# Reading the interface of a minibinder, swap by swap

The target is a helix-turn-helix transcriptional regulator from Fibrella. Its site runs along a helix in the second half of the chain, where aliphatic and aromatic side chains lie among charged and polar ones.

Target sequence: MKLLNTPNHAGERIRIARLQRGLSQENMADLLGLSTTAYGDIERGKTELTVSRLTQIAGLLDTTVIRLLSDETAPVEPTIRQPDEVERLRETIDTQQLQIDKLRLEVDYYKRRYDERIAMEMARAMGQKQERSPIGF

The starting design, a 79-residue minibinder: SLEALRQDIASLRKILSVSYKLEAQVEAAGAAEEARGPASGASPAERRRRKRHRQRLLRKTRSLMRMYSRRLRMDEALQ

Folding the sequences together gives this model.
Amino acid sequence: MKLLNTPNHAGERIRIARLQRGLSQENMADLLGLSTTAYGDIERGKTELTVSRLTQIAGLLDTTVIRLLSDETAPVEPTIRQPDEVERLRETIDTQQLQIDKLRLEVDYYKRRYDERIAMEMARAMGQKQERSPIGF
Amino acid sequence: SLEALRQDIASLRKILSVSYKLEAQVEAAGAAEEARGPASGASPAERRRRKRHRQRLLRKTRSLMRMYSRRLRMDEALQ
């Protein structure tokens, strides 16, 4: 026995997860380095997905590859919050904040490295005749 | 020098790539908090404070993205 029923709804699950995150197809395409059309084909199920690509998409949508491939999770419309649900929401919020903080540190790191290189280039240029104000003006 | 220009372009592309991810994550977190409303357990004052913080971060991120995108286009034109 095997998976002859093809529960391959990965494209639709990706679309639902994207919509739940408030992201446009253009946002996802840009983040993945794809054209909007190429990304749209992924959601429509027209593109075979590698595990690497699925992992990228799952990361952007704050979910797992398993959830994107599984039929076990029906679309859920939570109407009532219970104490367990509040705690899960808190954990989700904490995880989102950690990801944001990590990305802020990454931006600062790459920006600092770039700024250092530009500063060295400007220092080198200061040894030449210039008609303008020094660096920083 | 051509090598310095290539390094600048690579650095700018990296900064922009991470900045796009940051923008998307901040927007997604904000949309999720708006959808949860009071169910998040946070007071209205705390939710407003978080919203203001996210908006400031988005504005800063978008400002950086515009500045570095402009610089990248200039550097690419020199290549």
């Amino acid at each position: 026995m095997k998976l002859l029923n093809t529960p391959n709804h990965a494209g639709e699950r990706i679309r639902i997860a994207r919509l739940q995150r408030g992201l446009s197809q253009e946002n996802m395409a840009d983040l993945l380095g794809l054209s909007t059309t190429a990304y749209g084909d992924i959601e429509r199920g027209k593109t075979e997905l590698t595990v690497s690509r699925l992992t990228q998409i799952a990361g952007l949508l704050d979910t797992t590859v398993i959830r994107l491939l599984s039929d076990e999770t029906a679309p859920v419309e939570p109407t009532i919050r219970q104490p367990d649900e509040v705690e899960r929401l808190r954990e989700t919020i904490d995880t989102q904040q950690l990801q944001i903080d990590k990305l802020r540190l990454e931006v600062d790191y790459y920006k600092r490295r770039y700024d250092e290189r530009i500063a060295m280039e400007m220092a080198r240029a200061m040894g030449q005749k210039q008609e303008r104000s020094p660096i920083g003006f | 020098s051509l090598e310095a220009l290539r390094q600048d372009i690579a650095s700018l592309r990296k900064i922009l790539s991470v900045s796009y991810k940051l923008e998307a994550q901040v927007e997604a977190a904000g949309a999720a908090e708006e959808a949860r409303g009071p169910a998040s357990g946070a007071s209205p004052a705390e939710r407003r404070r978080r919203k203001r913080h996210r908006q400031r971060l988005l504005r800063k991120t978008r400002s950086l993205m515009r500045m570095y995108s402009r610089r990248l286009r200039m550097d690419e034109a020199l290549q």

At the outset, the binder's first helix supplies most of the interface, and its second helix adds contacts through Leu57, Leu64 and Tyr68. All structures and changes in binding described here are computed predictions, with no measurement to confirm them. Each trial makes a swap in the template, meaning the best design so far.

## Trial 1

Q: Binder Lys21, in the first helix, rests against target Leu103. What does p.Lys21Arg do?

A: Predicted binding is essentially unchanged, and the template stays. The arginine touches target Leu103 and the target's own Arg21. In a shifted pose, binder Leu16 and Tyr20 meet target Leu31 and Leu23 respectively, while binder Ser17 hydrogen-bonds to the backbone of target Leu60. These additions bring no evident advantage.

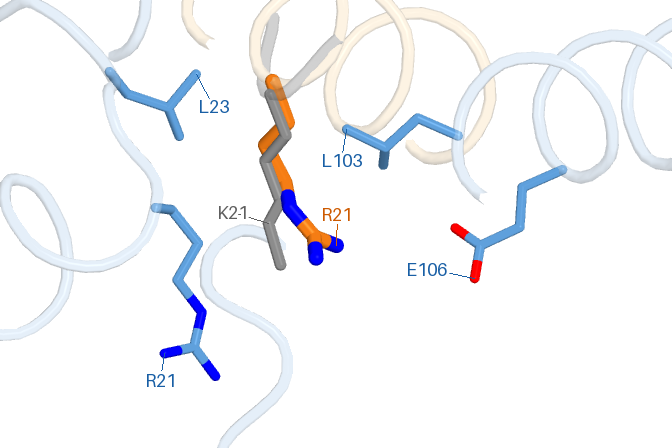
The p.Lys21Arg swap, with the old side chain gray, the new one orange and target Arg21, Leu23, Leu103 and Glu106 blue, and the old binder overlaid on the new pose. In every panel, a dashed line is a polar contact in that particular model; the text counts only contacts that most of the models share.

## Trial 2

Q: In the binder's second helix, Arg71 only grazes target Tyr114. How does p.Arg71Leu fare?

A: It ranks far lower. No reliable pose emerges, so the leucine's contacts cannot be read. The arginine's faint contact does not explain so large a loss.

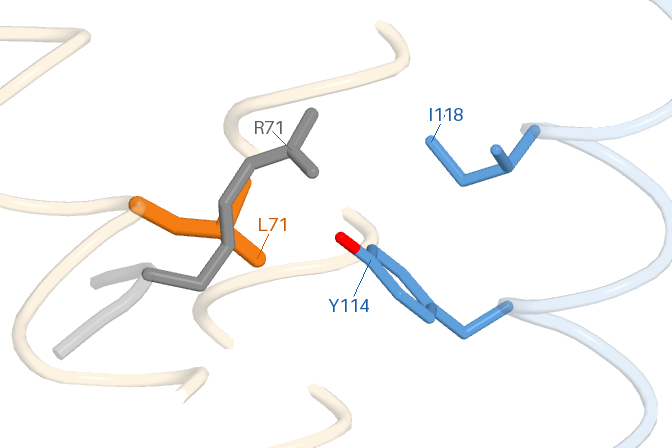
The p.Arg71Leu variant overlaid on the earlier pose, beside target Tyr114 and Ile118.

## Trial 3

Q: What if p.Arg71Trp replaces that same arginine, at the fringe of target Tyr114, with an aromatic side chain?

A: Predicted binding is greatly reduced, again without a dependable pose. Neither hydrophobic residue substitutes for arginine, which suggests that its charge or polar tip matters.

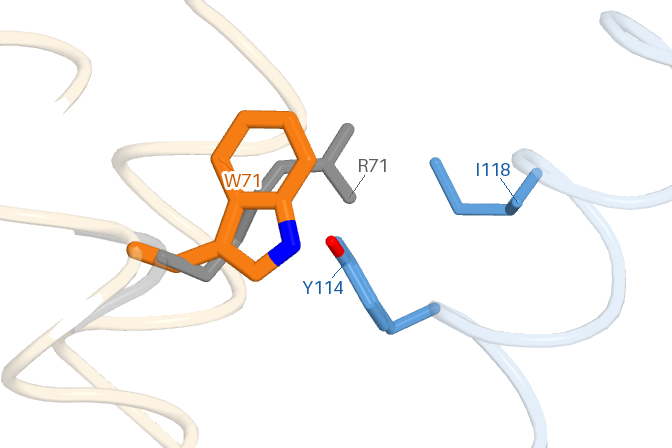
The p.Arg71Trp variant placed on the earlier pose, near target Tyr114 and Ile118.

## Trial 4

Q: Binder Leu22 nestles among target Ile100, Leu103 and Arg104. What follows from p.Leu22Pro?

A: The design ranks far lower and cannot be placed on the target with confidence. Proline lacks both leucine's reach and a backbone amide hydrogen, so it probably spoils the fit and disturbs the first helix.

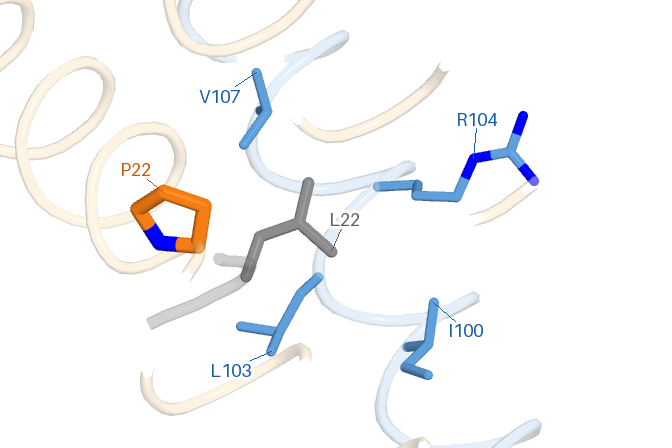
The p.Leu22Pro variant on the earlier pose, with target Ile100, Leu103, Arg104 and Val107.

## Trial 5

Q: Ala28, in the binder's first helix, has no lasting contact with the target. What comes of p.Ala28Arg?

A: It ranks about level with the template. The arginine finds no steady partner either, which may explain why its length and charge count for little. The pose moves, bringing binder Gln25 against target Gln99.

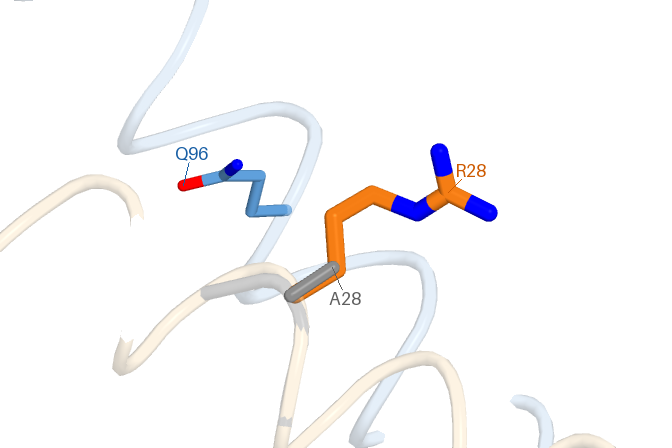
The p.Ala28Arg swap near target Gln96, with the old binder overlaid on the new pose.

## Trial 6

Q: Binder Leu12, in the first helix, lies against target Tyr114. How does p.Leu12Trp compare?

A: Predicted binding is reduced. Tryptophan keeps the contact and adds a hydrogen bond to Tyr114, but the pose changes and binder Tyr68 loses touch with target Lys111. The bulky ring may cost more in the surrounding fit than its hydrogen bond repays.

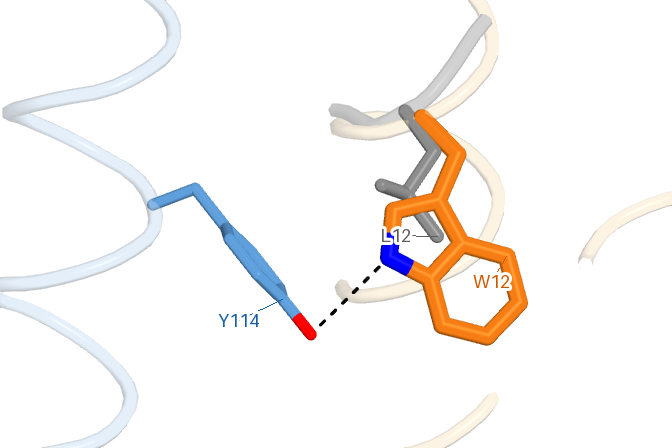
The p.Leu12Trp swap beside target Tyr114.

## Trial 7

Q: Ala39, in a binder loop, brushes target Arg81 and Leu89. What is the effect of p.Ala39Tyr?

A: The ranking hardly moves. Tyrosine only skims Leu89, so its ring apparently buries little extra surface.

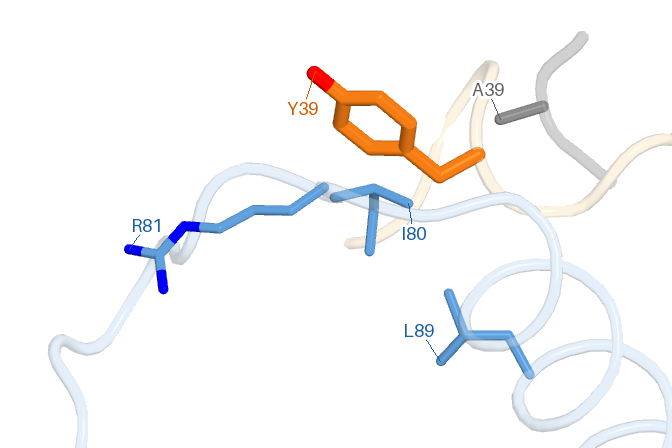
The p.Ala39Tyr swap with target Ile80, Arg81 and Leu89.

## Trial 8

Q: Binder Arg36, near the end of the first helix, leans on target Leu89. What does p.Arg36Met do?

A: The design ranks higher and becomes the template. Methionine settles against target Val86, Leu89, Arg90 and Ile93. As the pose adjusts, binder Gln7, Gln25 and Glu33 gain packing against target Arg117, Gln99 and Ile93 respectively. A flexible, uncharged chain probably suits this largely hydrophobic patch, and it avoids placing a positive charge near target Arg90.

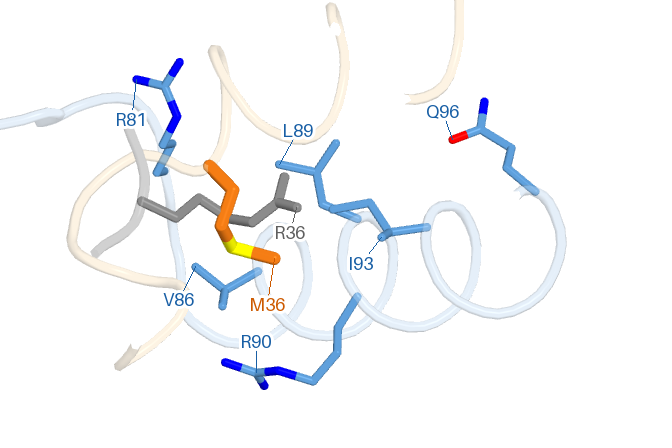
The p.Arg36Met swap with target Val86, Leu89, Arg90 and Ile93.

## Trial 9

Q: With Met36 in the template, binder Lys21 still touches target Leu103. How does p.Lys21Arg fare here?

A: Predicted binding is about the same. Arginine retains the Leu103 contact, presumably because its hydrocarbon stem serves as lysine's does. Binder Ser40 gains a backbone hydrogen bond to target Arg90, without evident benefit.

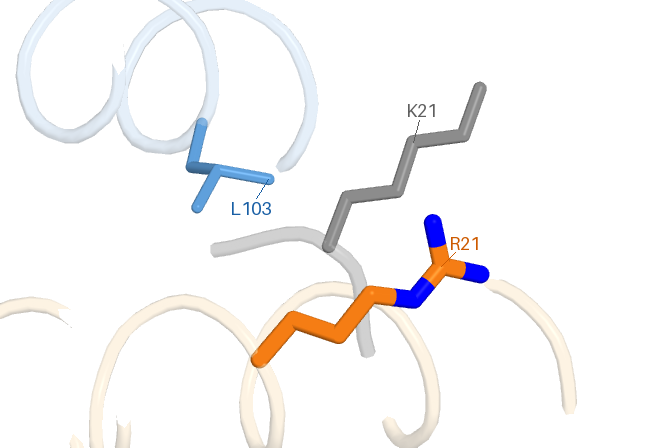
The p.Lys21Arg swap beside target Leu103.

## Trial 10

Q: Binder Met36 spans target Val86, Leu89, Arg90 and Ile93. What happens with p.Met36Ala?

A: It ranks far lower. Alanine reaches only Leu89. Since it too is uncharged, methionine's advantage probably depends on covering the patch, beyond simply removing arginine's charge.

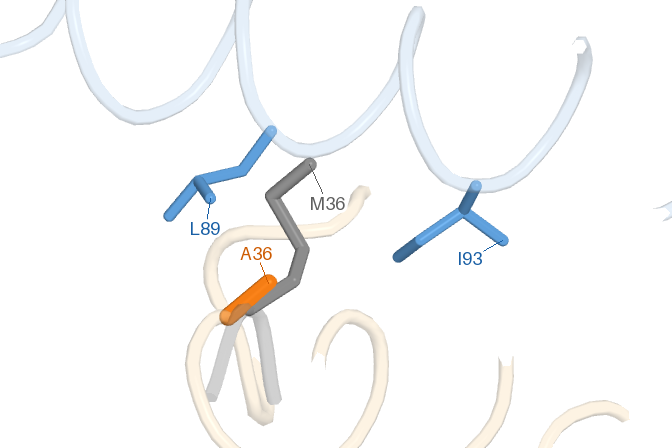
The p.Met36Ala swap near target Leu89 and Ile93, with the old binder set on the new pose.

## Trial 11

Q: Binder Lys14, in the first helix, lies against target Tyr110. What does p.Lys14Met change?

A: Predicted binding is effectively unchanged. Methionine meets the same tyrosine, suggesting that the contact does not need lysine's positive charge.

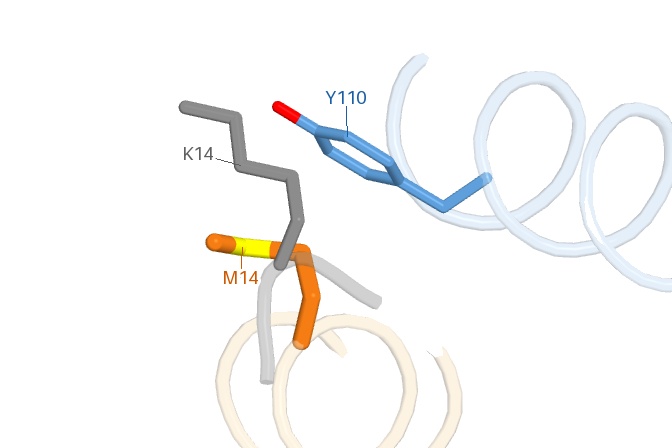
The p.Lys14Met swap beside target Tyr110.

## Trial 12

Q: The template keeps Lys14 against target Tyr110. How does p.Lys14Pro fare?

A: The two designs rank about equally. Proline still touches Tyr110, and binder Val18 gains contact with target Leu103. Binder Asp8 forms a hydrogen bond to target Tyr114 and is no longer close to the like charge of target Glu121. These changes might offset proline's usual cost in a helix.

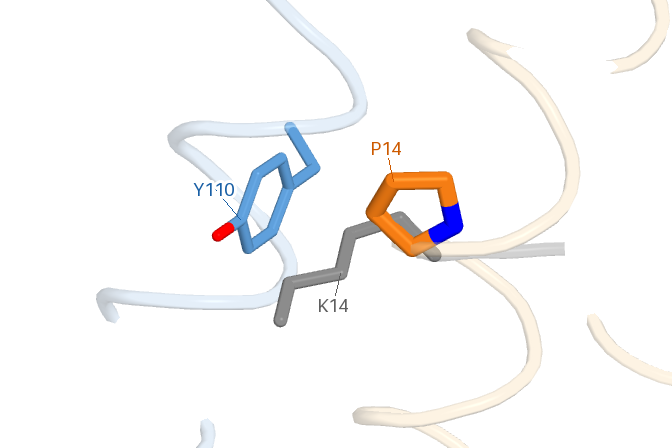
The p.Lys14Pro swap beside target Tyr110.

## Trial 13

Q: Binder Arg71 still makes only glancing contact with target Tyr114. What follows from p.Arg71Ala?

A: Predicted binding is sharply reduced, and no trustworthy pose results. Excess bulk cannot be the common problem, since alanine, leucine and tryptophan all fall far short. Arginine may support the binder's fold or charge distribution, though the contacts leave this unresolved.

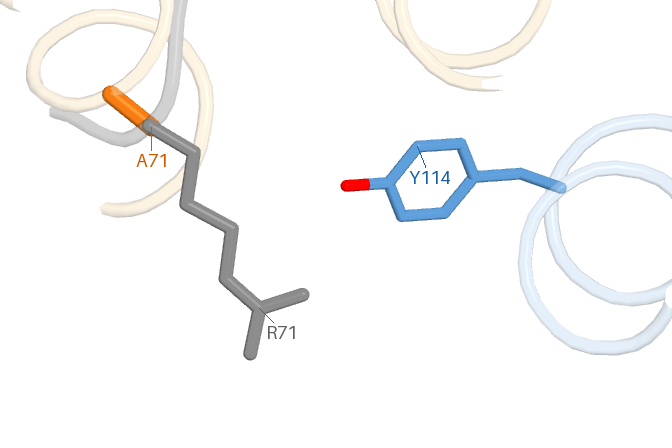
The p.Arg71Ala variant overlaid on the earlier pose, near target Tyr114.

## Trial 14

Q: Ser19, in the binder's first helix, just reaches target Val107. What comes of p.Ser19Met?

A: The design ranks roughly where the template does. Methionine makes fuller contact with Val107, and the pose shifts. The rearrangement may cancel whatever the added hydrophobic contact provides.

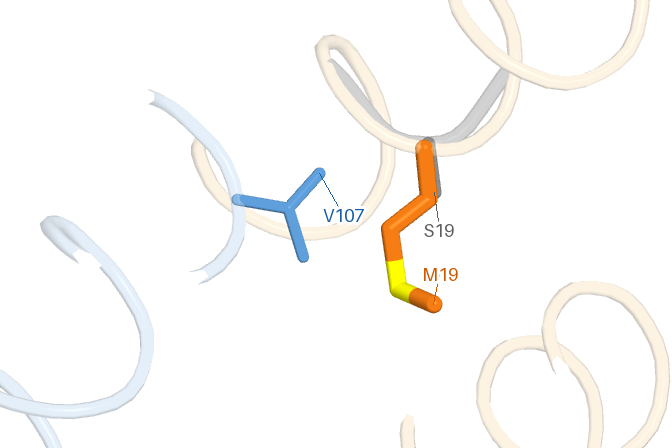
The p.Ser19Met swap near target Val107, with the old binder overlaid on the new pose.

## Trial 15

Q: Binder Leu22 sits against target Ile100, Leu103 and Arg104. How does p.Leu22Phe compare?

A: Predicted binding is greatly reduced. Phenylalanine touches the same residues in a shifted pose, so the partners alone do not explain the drop. Taken with the proline result, this suggests a need for leucine's particular size and branched shape.

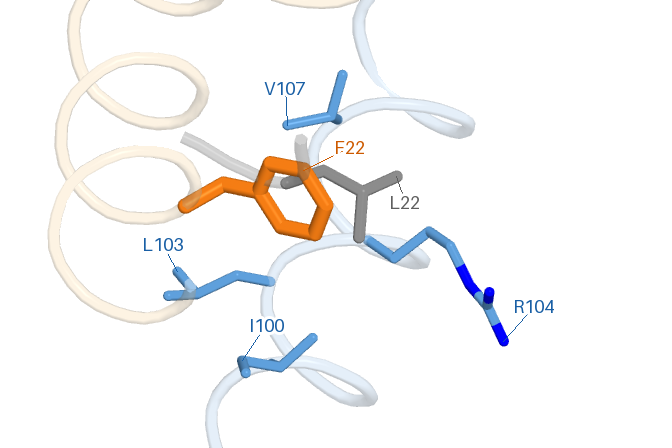
The p.Leu22Phe swap among target Ile100, Leu103, Arg104 and Val107.

## Trial 16

Q: Binder Gln25, in the first helix, lies across target Gln99, Ile100 and Leu103. What does p.Gln25Ser do?

A: Predicted binding is improved, and Ser25 joins Met36 in the template. Serine trades glutamine's packing for a hydrogen bond to target Gln96. Binder Ala28 takes over from Ala29 against Gln96, while binder Val18 and Ala32 gain contact with target Leu103 and Thr92 respectively. The small polar side chain may let the helices settle together while satisfying the target's amide.

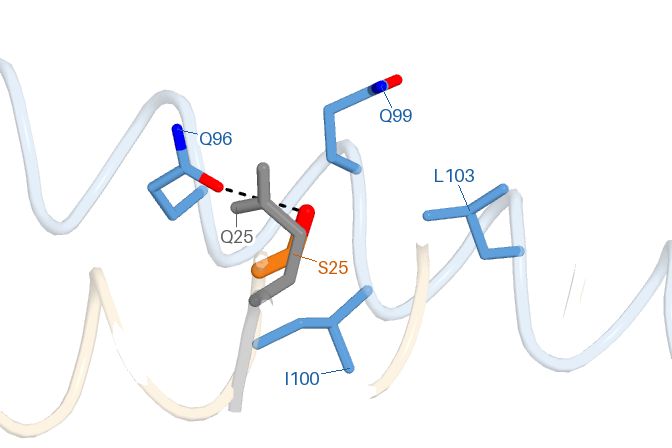
The p.Gln25Ser swap with target Gln96, Gln99, Ile100 and Leu103.

## Trial 17

Q: In the template carrying Ser25 and Met36, Lys21 remains against target Leu103. What is the effect of p.Lys21Arg now?

A: There is no real change in rank. Arginine keeps the Leu103 contact and lies near the like charge of target Lys102. Lysine and arginine appear interchangeable here in every background tried.

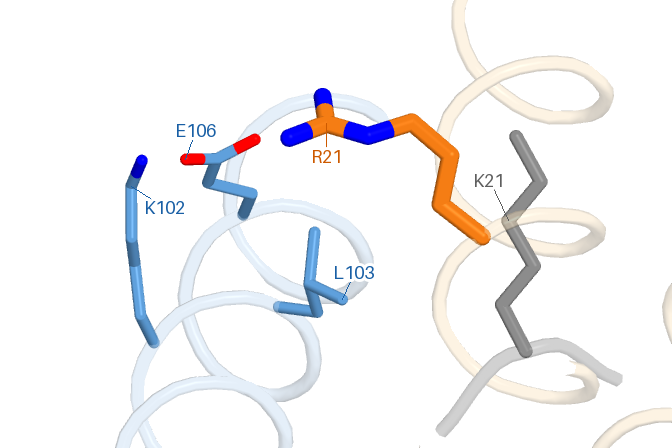
The p.Lys21Arg swap with target Lys102, Leu103 and Glu106.

## Trial 18

Q: Met74, in the binder's second helix, has no consistent partner on the target. How does p.Met74Ala fare?

A: Predicted binding is practically unchanged, and the template stays. Alanine makes no lasting contact either, as expected for a position outside the interface.

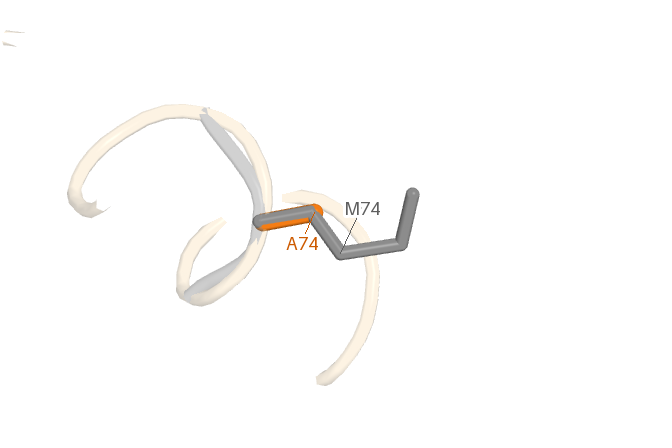
The p.Met74Ala swap, with the old binder on the new pose and no target residue near enough to draw.

## The resulting design

The best design is p.Gln25Ser/p.Arg36Met, from trial 16. It ranks far higher than the start, and its interface is predicted with confidence.

Final sequence: SLEALRQDIASLRKILSVSYKLEASVEAAGAAEEAMGPASGASPAERRRRKRHRQRLLRKTRSLMRMYSRRLRMDEALQ

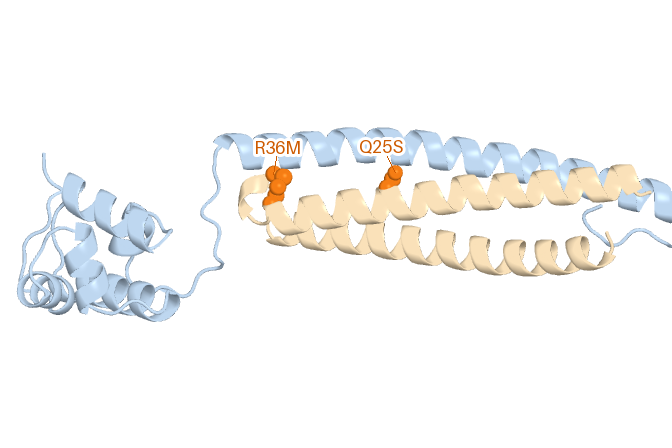
The whole final complex, with the target pale blue, the binder pale orange and the changed side chains, Ser25 and Met36, as orange spheres.

## What this target wants from a binder

The predictions favor a long helix laid along the target's own. At one end, binder Asp8 forms a salt bridge with target Arg117, to which binder Gln7 and Ser11 hydrogen-bond. Binder Leu12, Ile15, Val18 and Tyr68 cover the stretch around target Val107, Tyr110 and Tyr114. Of these binder positions only 12 is varied, and leucine is preferred to tryptophan.

In the middle, the predictions favor leucine at binder position 22, against target Ile100, Leu103 and Arg104, and a small hydrogen-bonding serine at 25, facing target Gln96. Farther along, position 36 does best with a long, nonpolar methionine against target Leu89, Arg90 and Ile93. Binder Arg71 is worth keeping despite its slight contact.

The swaps to avoid, by these predictions, are tryptophan at binder position 12, proline or phenylalanine at 22, alanine at 36 and nonpolar residues at 71. Positions 14, 19, 21, 28, 39 and 74 tolerate the swaps tried without gaining from them, so an added contact alone is no assurance of better predicted binding.